# Editing a minibinder against a pRiA4b Orf3-like protein

The target is the plasmid pRiA4b Orf3-like domain-containing protein from Paenisporosarcina.

Target sequence: MKAYQFLVTLNYVKPKVRRRIIVPETLDFYDLHSIIQTSVGWTNSHLFNFSIDDSKNNKTIQLVGDEESVSENFGMAQYYMKNPPEEGSYEFRMYQRFIRTQLLLARDVDLTKYVHDSPVFRYMYDFGDSWDHEVVLEQVVDDYAYNYPQLLEGKGTCPPEDVGGPPGYDEFKRVMKDKDDPEHAGMKAWAEGQGYQKFNLAKVNAVLKEEWCGQIK

Starting binder sequence: EKSAKQLLDFAQYQVDYAFRALRNADAFHMRFFFLGYALKQIAALEDSGTARKALGAVRHAVRLGESGRRGREPVEEIDRALGRVRRSHARSEQ

Predicted structure:
Amino acid sequence: MKAYQFLVTLNYVKPKVRRRIIVPETLDFYDLHSIIQTSVGWTNSHLFNFSIDDSKNNKTIQLVGDEESVSENFGMAQYYMKNPPEEGSYEFRMYQRFIRTQLLLARDVDLTKYVHDSPVFRYMYDFGDSWDHEVVLEQVVDDYAYNYPQLLEGKGTCPPEDVGGPPGYDEFKRVMKDKDDPEHAGMKAWAEGQGYQKFNLAKVNAVLKEEWCGQIK
Amino acid sequence: EKSAKQLLDFAQYQVDYAFRALRNADAFHMRFFFLGYALKQIAALEDSGTARKALGAVRHAVRLGESGRRGREPVEEIDRALGRVRRSHARSEQ
Repeated sequence: MKAYQFLVTLNYVKPKVRRRIIVPETLDFYDLHSIIQTSVGWTNSHLFNFSIDDSKNNKTIQLVGDEESVSENFGMAQYYMKNPPEEGSYEFRMYQRFIRTQLLLARDVDLTKYVHDSPVFRYMYDFGDSWDHEVVLEQVVDDYAYNYPQLLEGKGTCPPEDVGGPPGYDEFKRVMKDKDDPEHAGMKAWAEGQGYQKFNLAKVNAVLKEEWCGQIK
Repeated sequence: EKSAKQLLDFAQYQVDYAFRALRNADAFHMRFFFLGYALKQIAALEDSGTARKALGAVRHAVRLGESGRRGREPVEEIDRALGRVRRSHARSEQ
């Protein structure tokens, strides 16, 4: 079957965190979100979006996991159709930006819809911690032999869930390196309690196979 | 049609998001547009002077952002104003 090879890079984190994944072409963007979560090492405990430039239509496509966001976006659109902002106002300028963004549910959008025309896009996980990623379609694999996704290679250990974004992770790393820091023992216990561990390619692939084998037709 | 309570909950979500989005200018400034949406509707539904005052705080934050000043202080002011709107709503339910 055909599959997409993506390079996922977590921005603003040192040492570098990258994951190269192959996913069957028949998957949707919610599936891609789930595979990125497993491949990076997070627990899918927060909101996310994909942000894709659709230059053919002069729009930005945002794909989200929650129906509430889609419903709120639709309600705002209906409100401003009936109550157009005054030209020249702040509200009018922001409304122009708002209508250039189309909000869709990720589980309703197949990868094939966008990834050929927009091979570079963004993935944001946890709006509080702001884990920003670049996702790059590196190639289409025509003769993929498996019906489940795989992680081809990875670098760097995923920051712990809820650590406080890139600045919080910088502090986490500093404390963890200094056994004499009064926060060290507590931070270590907290991280171990959520399963924080060094990146391991074979373990990630075992999880991907377990989760996806027999789920893709 | 949203209720005043749903609009207040939506507005609070936008304030919380603005605190988290301080490092992302586009996401940060879009929160004020969503706040304006919610507060205009609350003001209309309840004929609310406190909601109109909260709109003023939002518009002040917009003006600061247009001059290049992005920070926690304008969001904190909106948060306090939203607290007053929520309390005013609770009193009107009695």

All structures and outcomes here are computed predictions, and none has been checked by experiment.

## Round 1

What does Y13K, in the binder's first helix, do to the starting design?

Prediction: It is expected to improve binding and becomes the baseline. Tyr13 only grazes the target's Leu47, whereas Lys13 forms salt bridges with target Glu68 and Glu72. A positive charge appears to suit this acidic patch.

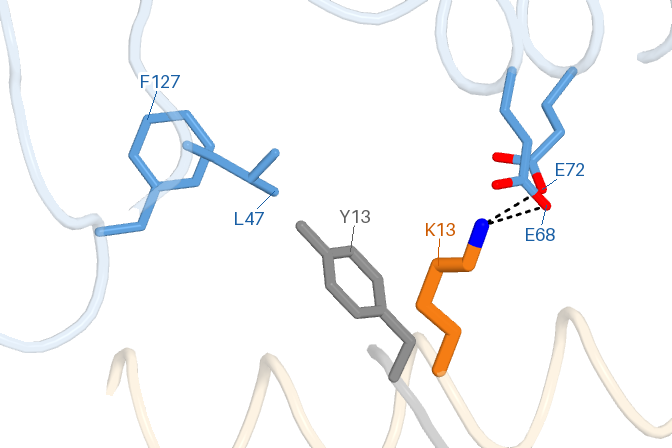
Y13K, with the old side chain gray, the new one orange, and target Leu47, Glu68, Glu72 and Phe127 blue. In every panel, a dashed line is a polar contact in that particular model; the text follows the consensus of the predictions, so the two can differ.

## Round 2

How does M30V+G36I, in the second helix, fare?

Prediction: The pair comes out ahead and is carried forward. Val30 gives up most of methionine's contact with target Met94, but Ile36 rests against target Tyr90 and Glu91, where glycine has no steady partner. Binder His29 also gains contacts with Tyr90 and Met94. Filling the space at 36 plausibly helps, though this round does not separate the edits.

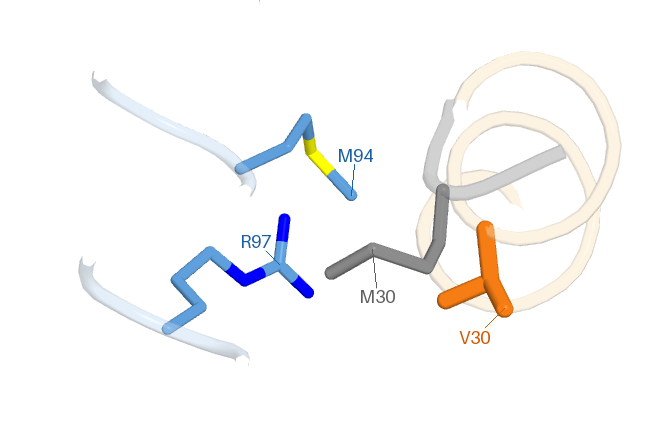
M30V beside target Met94 and Arg97.

## Round 3

What follows from F34L in the second helix?

Prediction: It is inferior by the score, and the baseline stands. Both side chains lie against target Met76, and binder Asn24 gains a contact with target Ser130, so the contacts do not explain the decline.

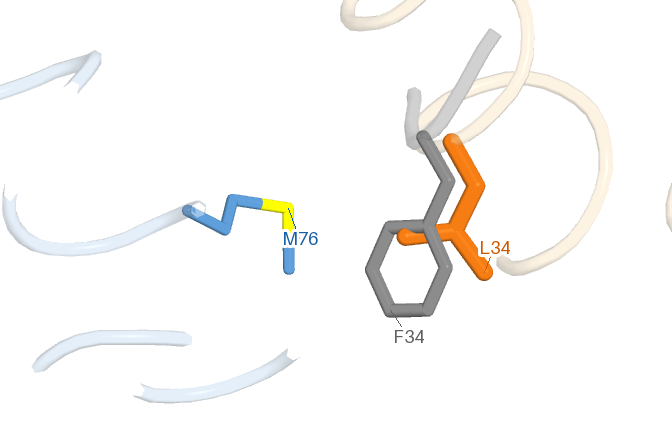
F34L beside target Met76.

## Round 4

What about R20E+F32L+F34R, spanning the first two helices?

Prediction: This set is superior by the score and becomes the baseline. Binder position 20 trades a salt bridge with target Asp126 for a backbone-to-backbone hydrogen bond with Gly128, while binder Arg23 gains a salt bridge with target Asp129. Position 32 still only skims target Tyr90, and Arg34 keeps the Met76 contact. A better fit along the target's Gly128 loop may be responsible, but no single edit can be credited.

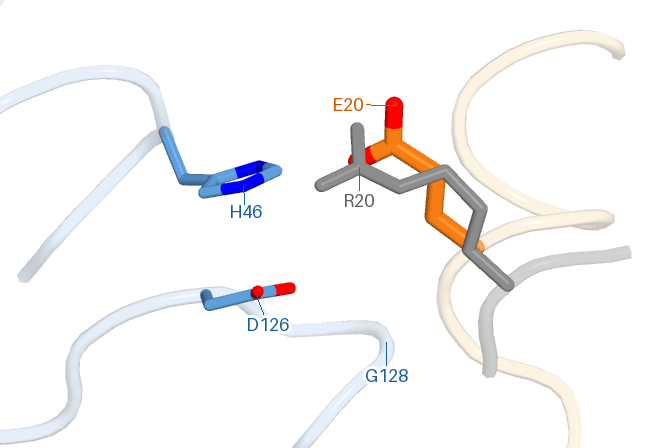
R20E with target His46, Asp126 and Gly128.

## Round 5

How does the second helix respond to I36N?

Prediction: The variant falls far behind, so Ile36 stays. Asn36 hydrogen-bonds to target Tyr90 and Glu91 and meets Met94, but the binder shifts, and its His29 loses both hydrogen bonding and packing with Tyr90. Isoleucine's nonpolar bulk seems to hold an arrangement that the new polar bonds cannot.

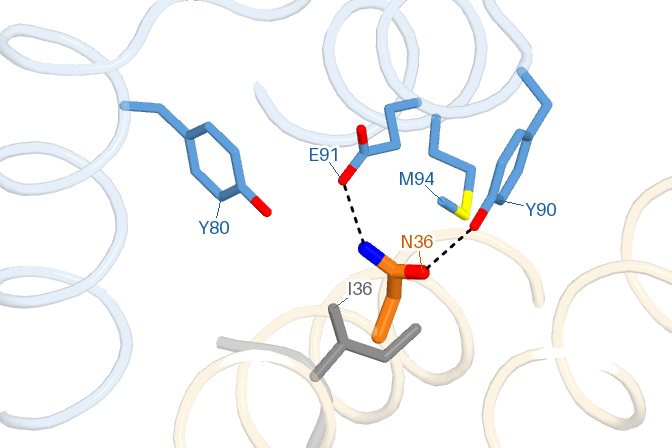
I36N among target Tyr80, Tyr90, Glu91 and Met94.

## Round 6

What happens with R31L+Y37M, both in the second helix?

Prediction: The pair is expected to impair binding severely and is dropped. The binder can no longer be placed reliably on the target. In the baseline, Arg31 only brushes target Leu47 and Phe127, while Tyr37 nestles among target Gly75, Met76, Tyr79 and Tyr80. Losing that broad aromatic ring is the likelier cause, although neither edit is tested alone.

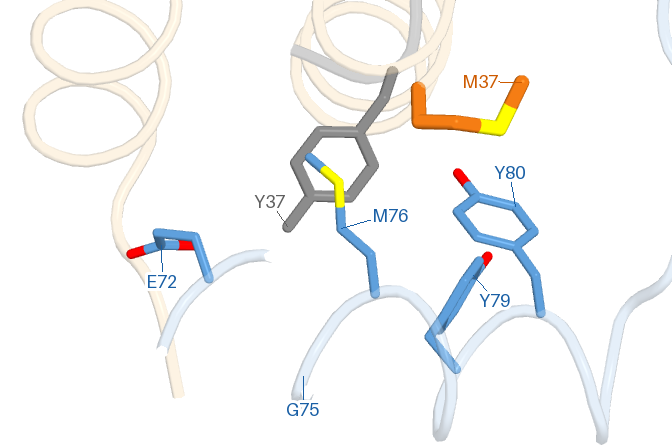
Y37M with target Gly75, Met76, Tyr79 and Tyr80.

## Round 7

Where does R23N+L32D, in a loop and the second helix, leave the design?

Prediction: It comes out far behind, leaving the baseline unchanged. Arg23 hydrogen-bonds to the backbone of target Gly128 and pairs with Asp129; the shorter, neutral Asn23 does neither. Asp32, like leucine, hardly reaches target Tyr90. The binder shifts, and its Phe33 and Glu66 lose contact with target Glu91 and Tyr90, respectively. Either the lost loop bonds or aspartate's poor fit to a helix could contribute.

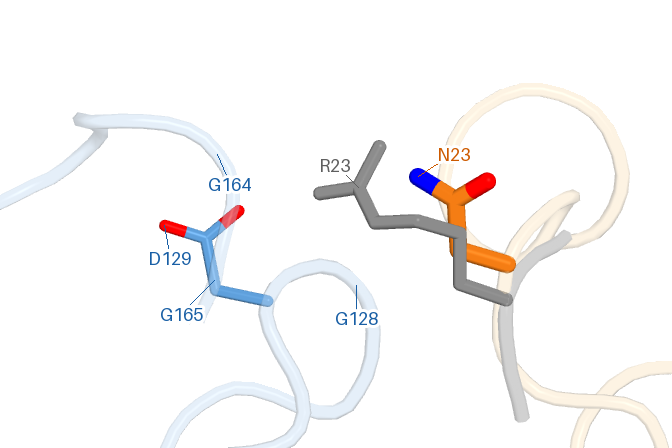
R23N near target Gly128, Asp129 and Gly164.

## Round 8

Does K2Y, near the binder's N-terminus, change anything?

Prediction: It is about level with the baseline and is not kept. Lys2 has no consistent partner here, and Tyr2 only grazes target Ser71, Glu72 and Gly75. Binder Lys13 picks up a salt bridge with Glu72, while binder Tyr37 loses touch with Gly75. Such glancing contact apparently gives the new ring little to do.

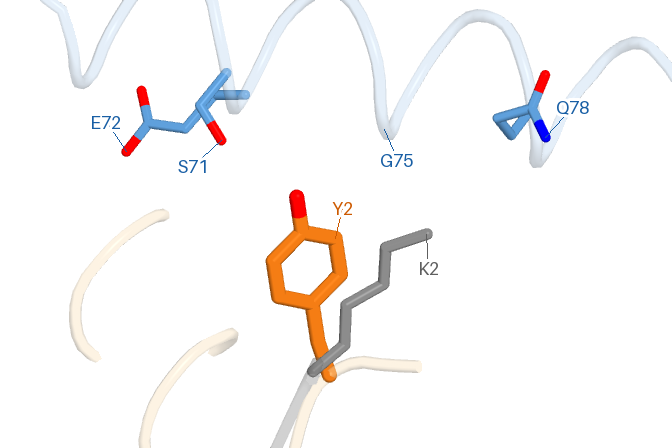
K2Y near target Ser71, Glu72 and Gly75.

## Round 9

What is the effect of N24Q, in the loop after the first helix?

Prediction: It is modelled to impair binding, so Asn24 remains. Both amides sit loosely by target Phe127 and Ser130, and the longer glutamine also brushes Met124. These faint contacts offer no clear explanation.

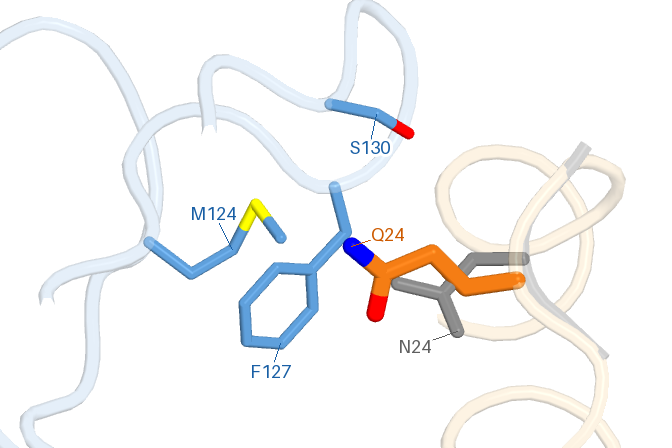
N24Q with target Met124, Phe127 and Ser130.

## Round 10

How does H29F+Q41F+V62W, across the second and third helices, compare?

Prediction: It is far inferior by the score and is set aside. Phe29 keeps histidine's packing with target Tyr90 and Met94 but loses its hydrogen bonds to Tyr90. Phe41 gives up glutamine's contact with target Tyr79. Trp62 spreads beyond valine's Tyr90 contact onto Glu91 and Met94, while binder Ile36 loses Tyr90 and Glu91, and binder Glu66 loses its salt bridge with target Arg93. The large tryptophan may crowd an occupied site, though any of the edits could share the blame.

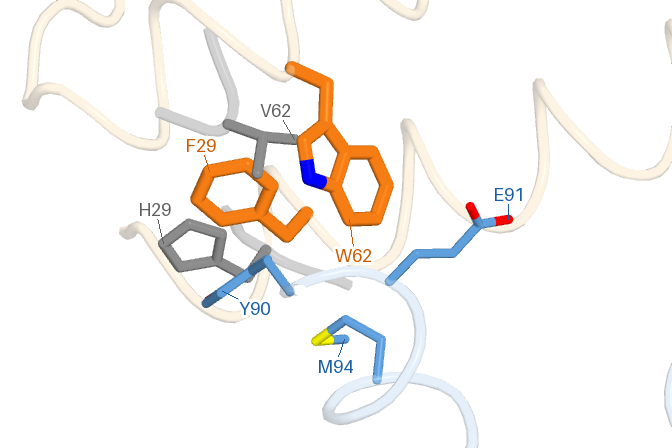
H29F+V62W around target Tyr90, Glu91 and Met94.

## Round 11

What does R31L+E66F, in the second and third helices, bring?

Prediction: The pair comes out behind and is not adopted. Leu31 lacks even arginine's faint contacts. Phe66 still leans on target Tyr90 but cannot replace glutamate's salt bridge with Arg93, a plausible source of the loss. Because the binder can still be placed with Leu31, suspicion for round 6 falls further on Y37M.

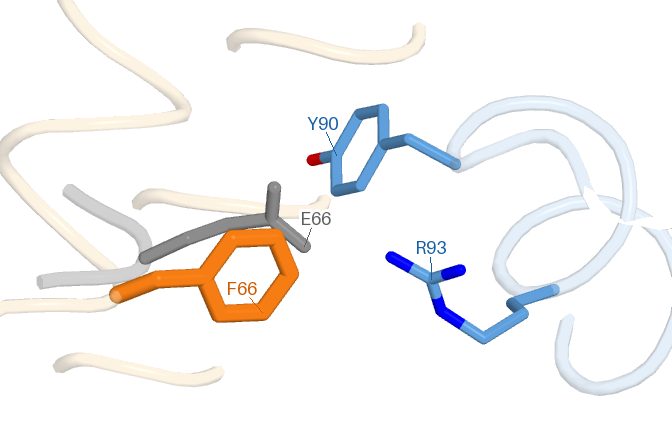
E66F beside target Tyr90 and Arg93.

## Round 12

How does V30A, in the second helix, turn out?

Prediction: It roughly ties with the baseline, and Val30 is retained. Both small side chains scarcely reach target Met94, so there is probably little packing to lose. New contacts from binder Tyr17 to target Asp66 and from binder Arg31 to target Ser69 bring no evident advantage.

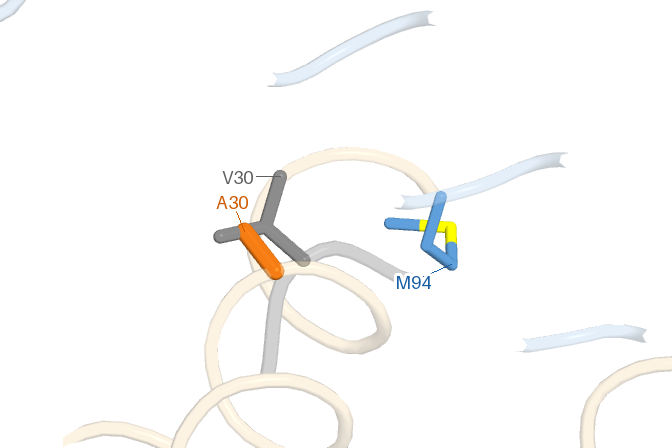
V30A beside target Met94.

## Round 13

And V30M, at the same position?

Prediction: It is expected to improve binding and joins the baseline. Methionine, the starting residue, settles against target Met94 and Phe98, suggesting that this hydrophobic patch rewards more reach than valine or alanine offers. Elsewhere, binder Gln14 hydrogen-bonds to target Ser69, and binder Tyr17 and Arg31 engage target Asp66. The result also points to G36I as the useful edit in round 2.

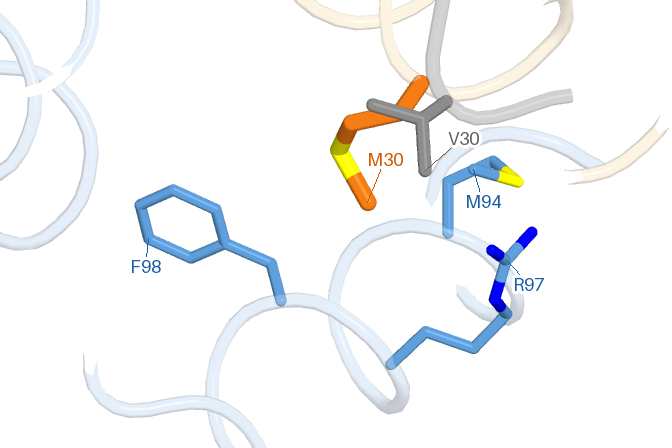
V30M with target Met94, Arg97 and Phe98.

## Round 14

What comes of E20V+F33R, in the first and second helices?

Prediction: The variant lands far behind, with no dependable bound structure, and is discarded. In the baseline, Phe33 is surrounded by target Met76, Tyr80, Glu91, Met94, Tyr95 and Phe98. Burying a charged arginine in this mostly nonpolar pocket is probably costly. Glu20 bonds to target Gly128 through its backbone, as valine could in principle, but a role for E20V cannot be excluded.

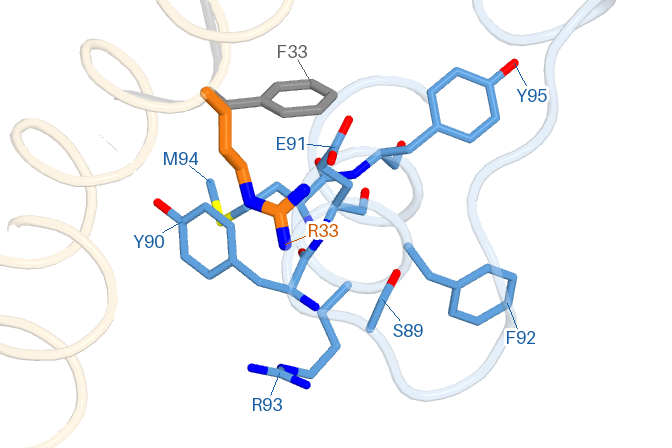
F33R, with the variant overlaid on the baseline's pose, near target Tyr90, Glu91, Met94 and Tyr95.

## Round 15

Does E1A, at the binder's N-terminus, matter?

Prediction: The design is essentially unchanged by the score, and Glu1 stays. Neither residue makes lasting contact with the target, which fits the neutral result.

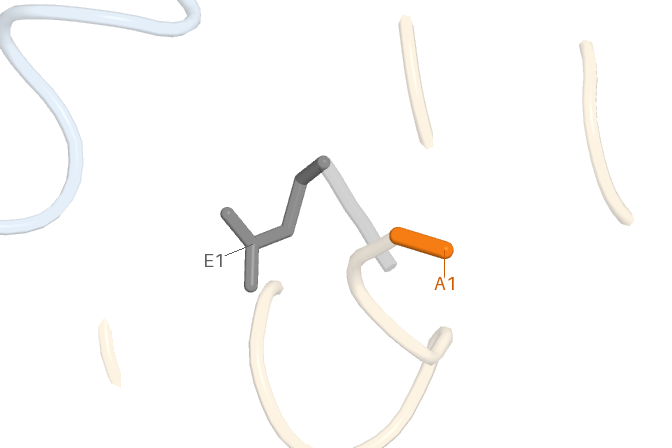
E1A, with the old binder overlaid on the new pose and no target residue near enough to draw.

## Round 16

What results from Q14M+R59N, in the first and third helices?

Prediction: The pair comes out ahead and is kept. Met14 exchanges glutamine's hydrogen bond to target Ser69 for light contact with Asp66 and Ser69, and Asn59 gives up arginine's salt bridge with target Glu91. Binder Arg31 also loses its bonds to Asp66 and Ser69, while binder Arg34 gains a hydrogen bond to target Asn73. These changes, mostly losses, do not readily explain the gain, and neither edit is isolated.

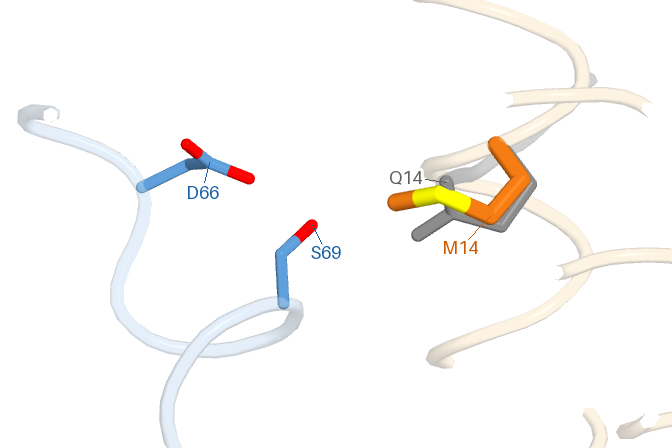
Q14M beside target Asp66 and Ser69.

## What does this target want from a binder?

The best design overall is that of round 16, which comes out far ahead of the start in the prediction and carries Y13K+Q14M+R20E+F32L+F34R+G36I+R59N.

Final sequence: EKSAKQLLDFAQKMVDYAFEALRNADAFHMRLFRLIYALKQIAALEDSGTARKALGAVNHAVRLGESGRRGREPVEEIDRALGRVRRSHARSEQ

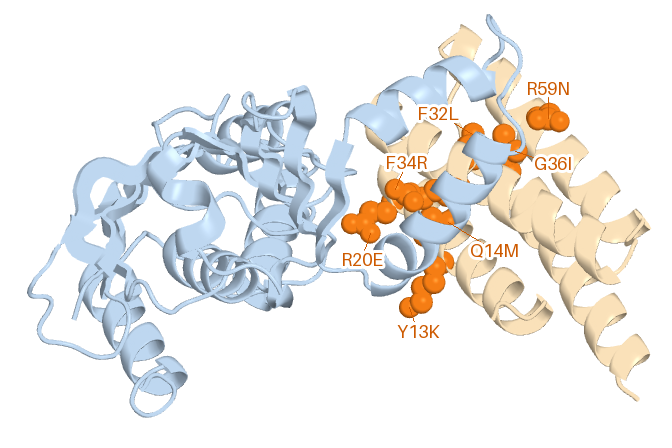
The final complex, with the target pale blue, the binder pale orange and side chains that differ from the start as orange spheres.

The predictions favor a largely nonpolar center on the binder's second helix: aromatic Phe33 in the target's methionine- and aromatic-rich pocket, Tyr37 against target Met76, Tyr79 and Tyr80, branched Ile36 by target Tyr90, and long Met30 reaching target Met94. Binder His29 adds a ring that can also hydrogen-bond to Tyr90.

Around this center, they favor complementary polar groups: binder Lys13 with target Glu68, binder Arg23 with target Asp129, binder Asp26 and Glu66 with target Arg97 and Arg93, and a backbone bond from binder position 20 to target Gly128. Not every salt bridge seems necessary, since those at binder positions 20 and 59 disappear in variants that come out ahead.

The predictions disfavor the single edits I36N, F34L and N24Q. With less certainty about each edit, they also disfavor combinations that replace the binder's Phe33 or Tyr37, remove its Arg23 or Glu66, or crowd large rings around target Tyr90.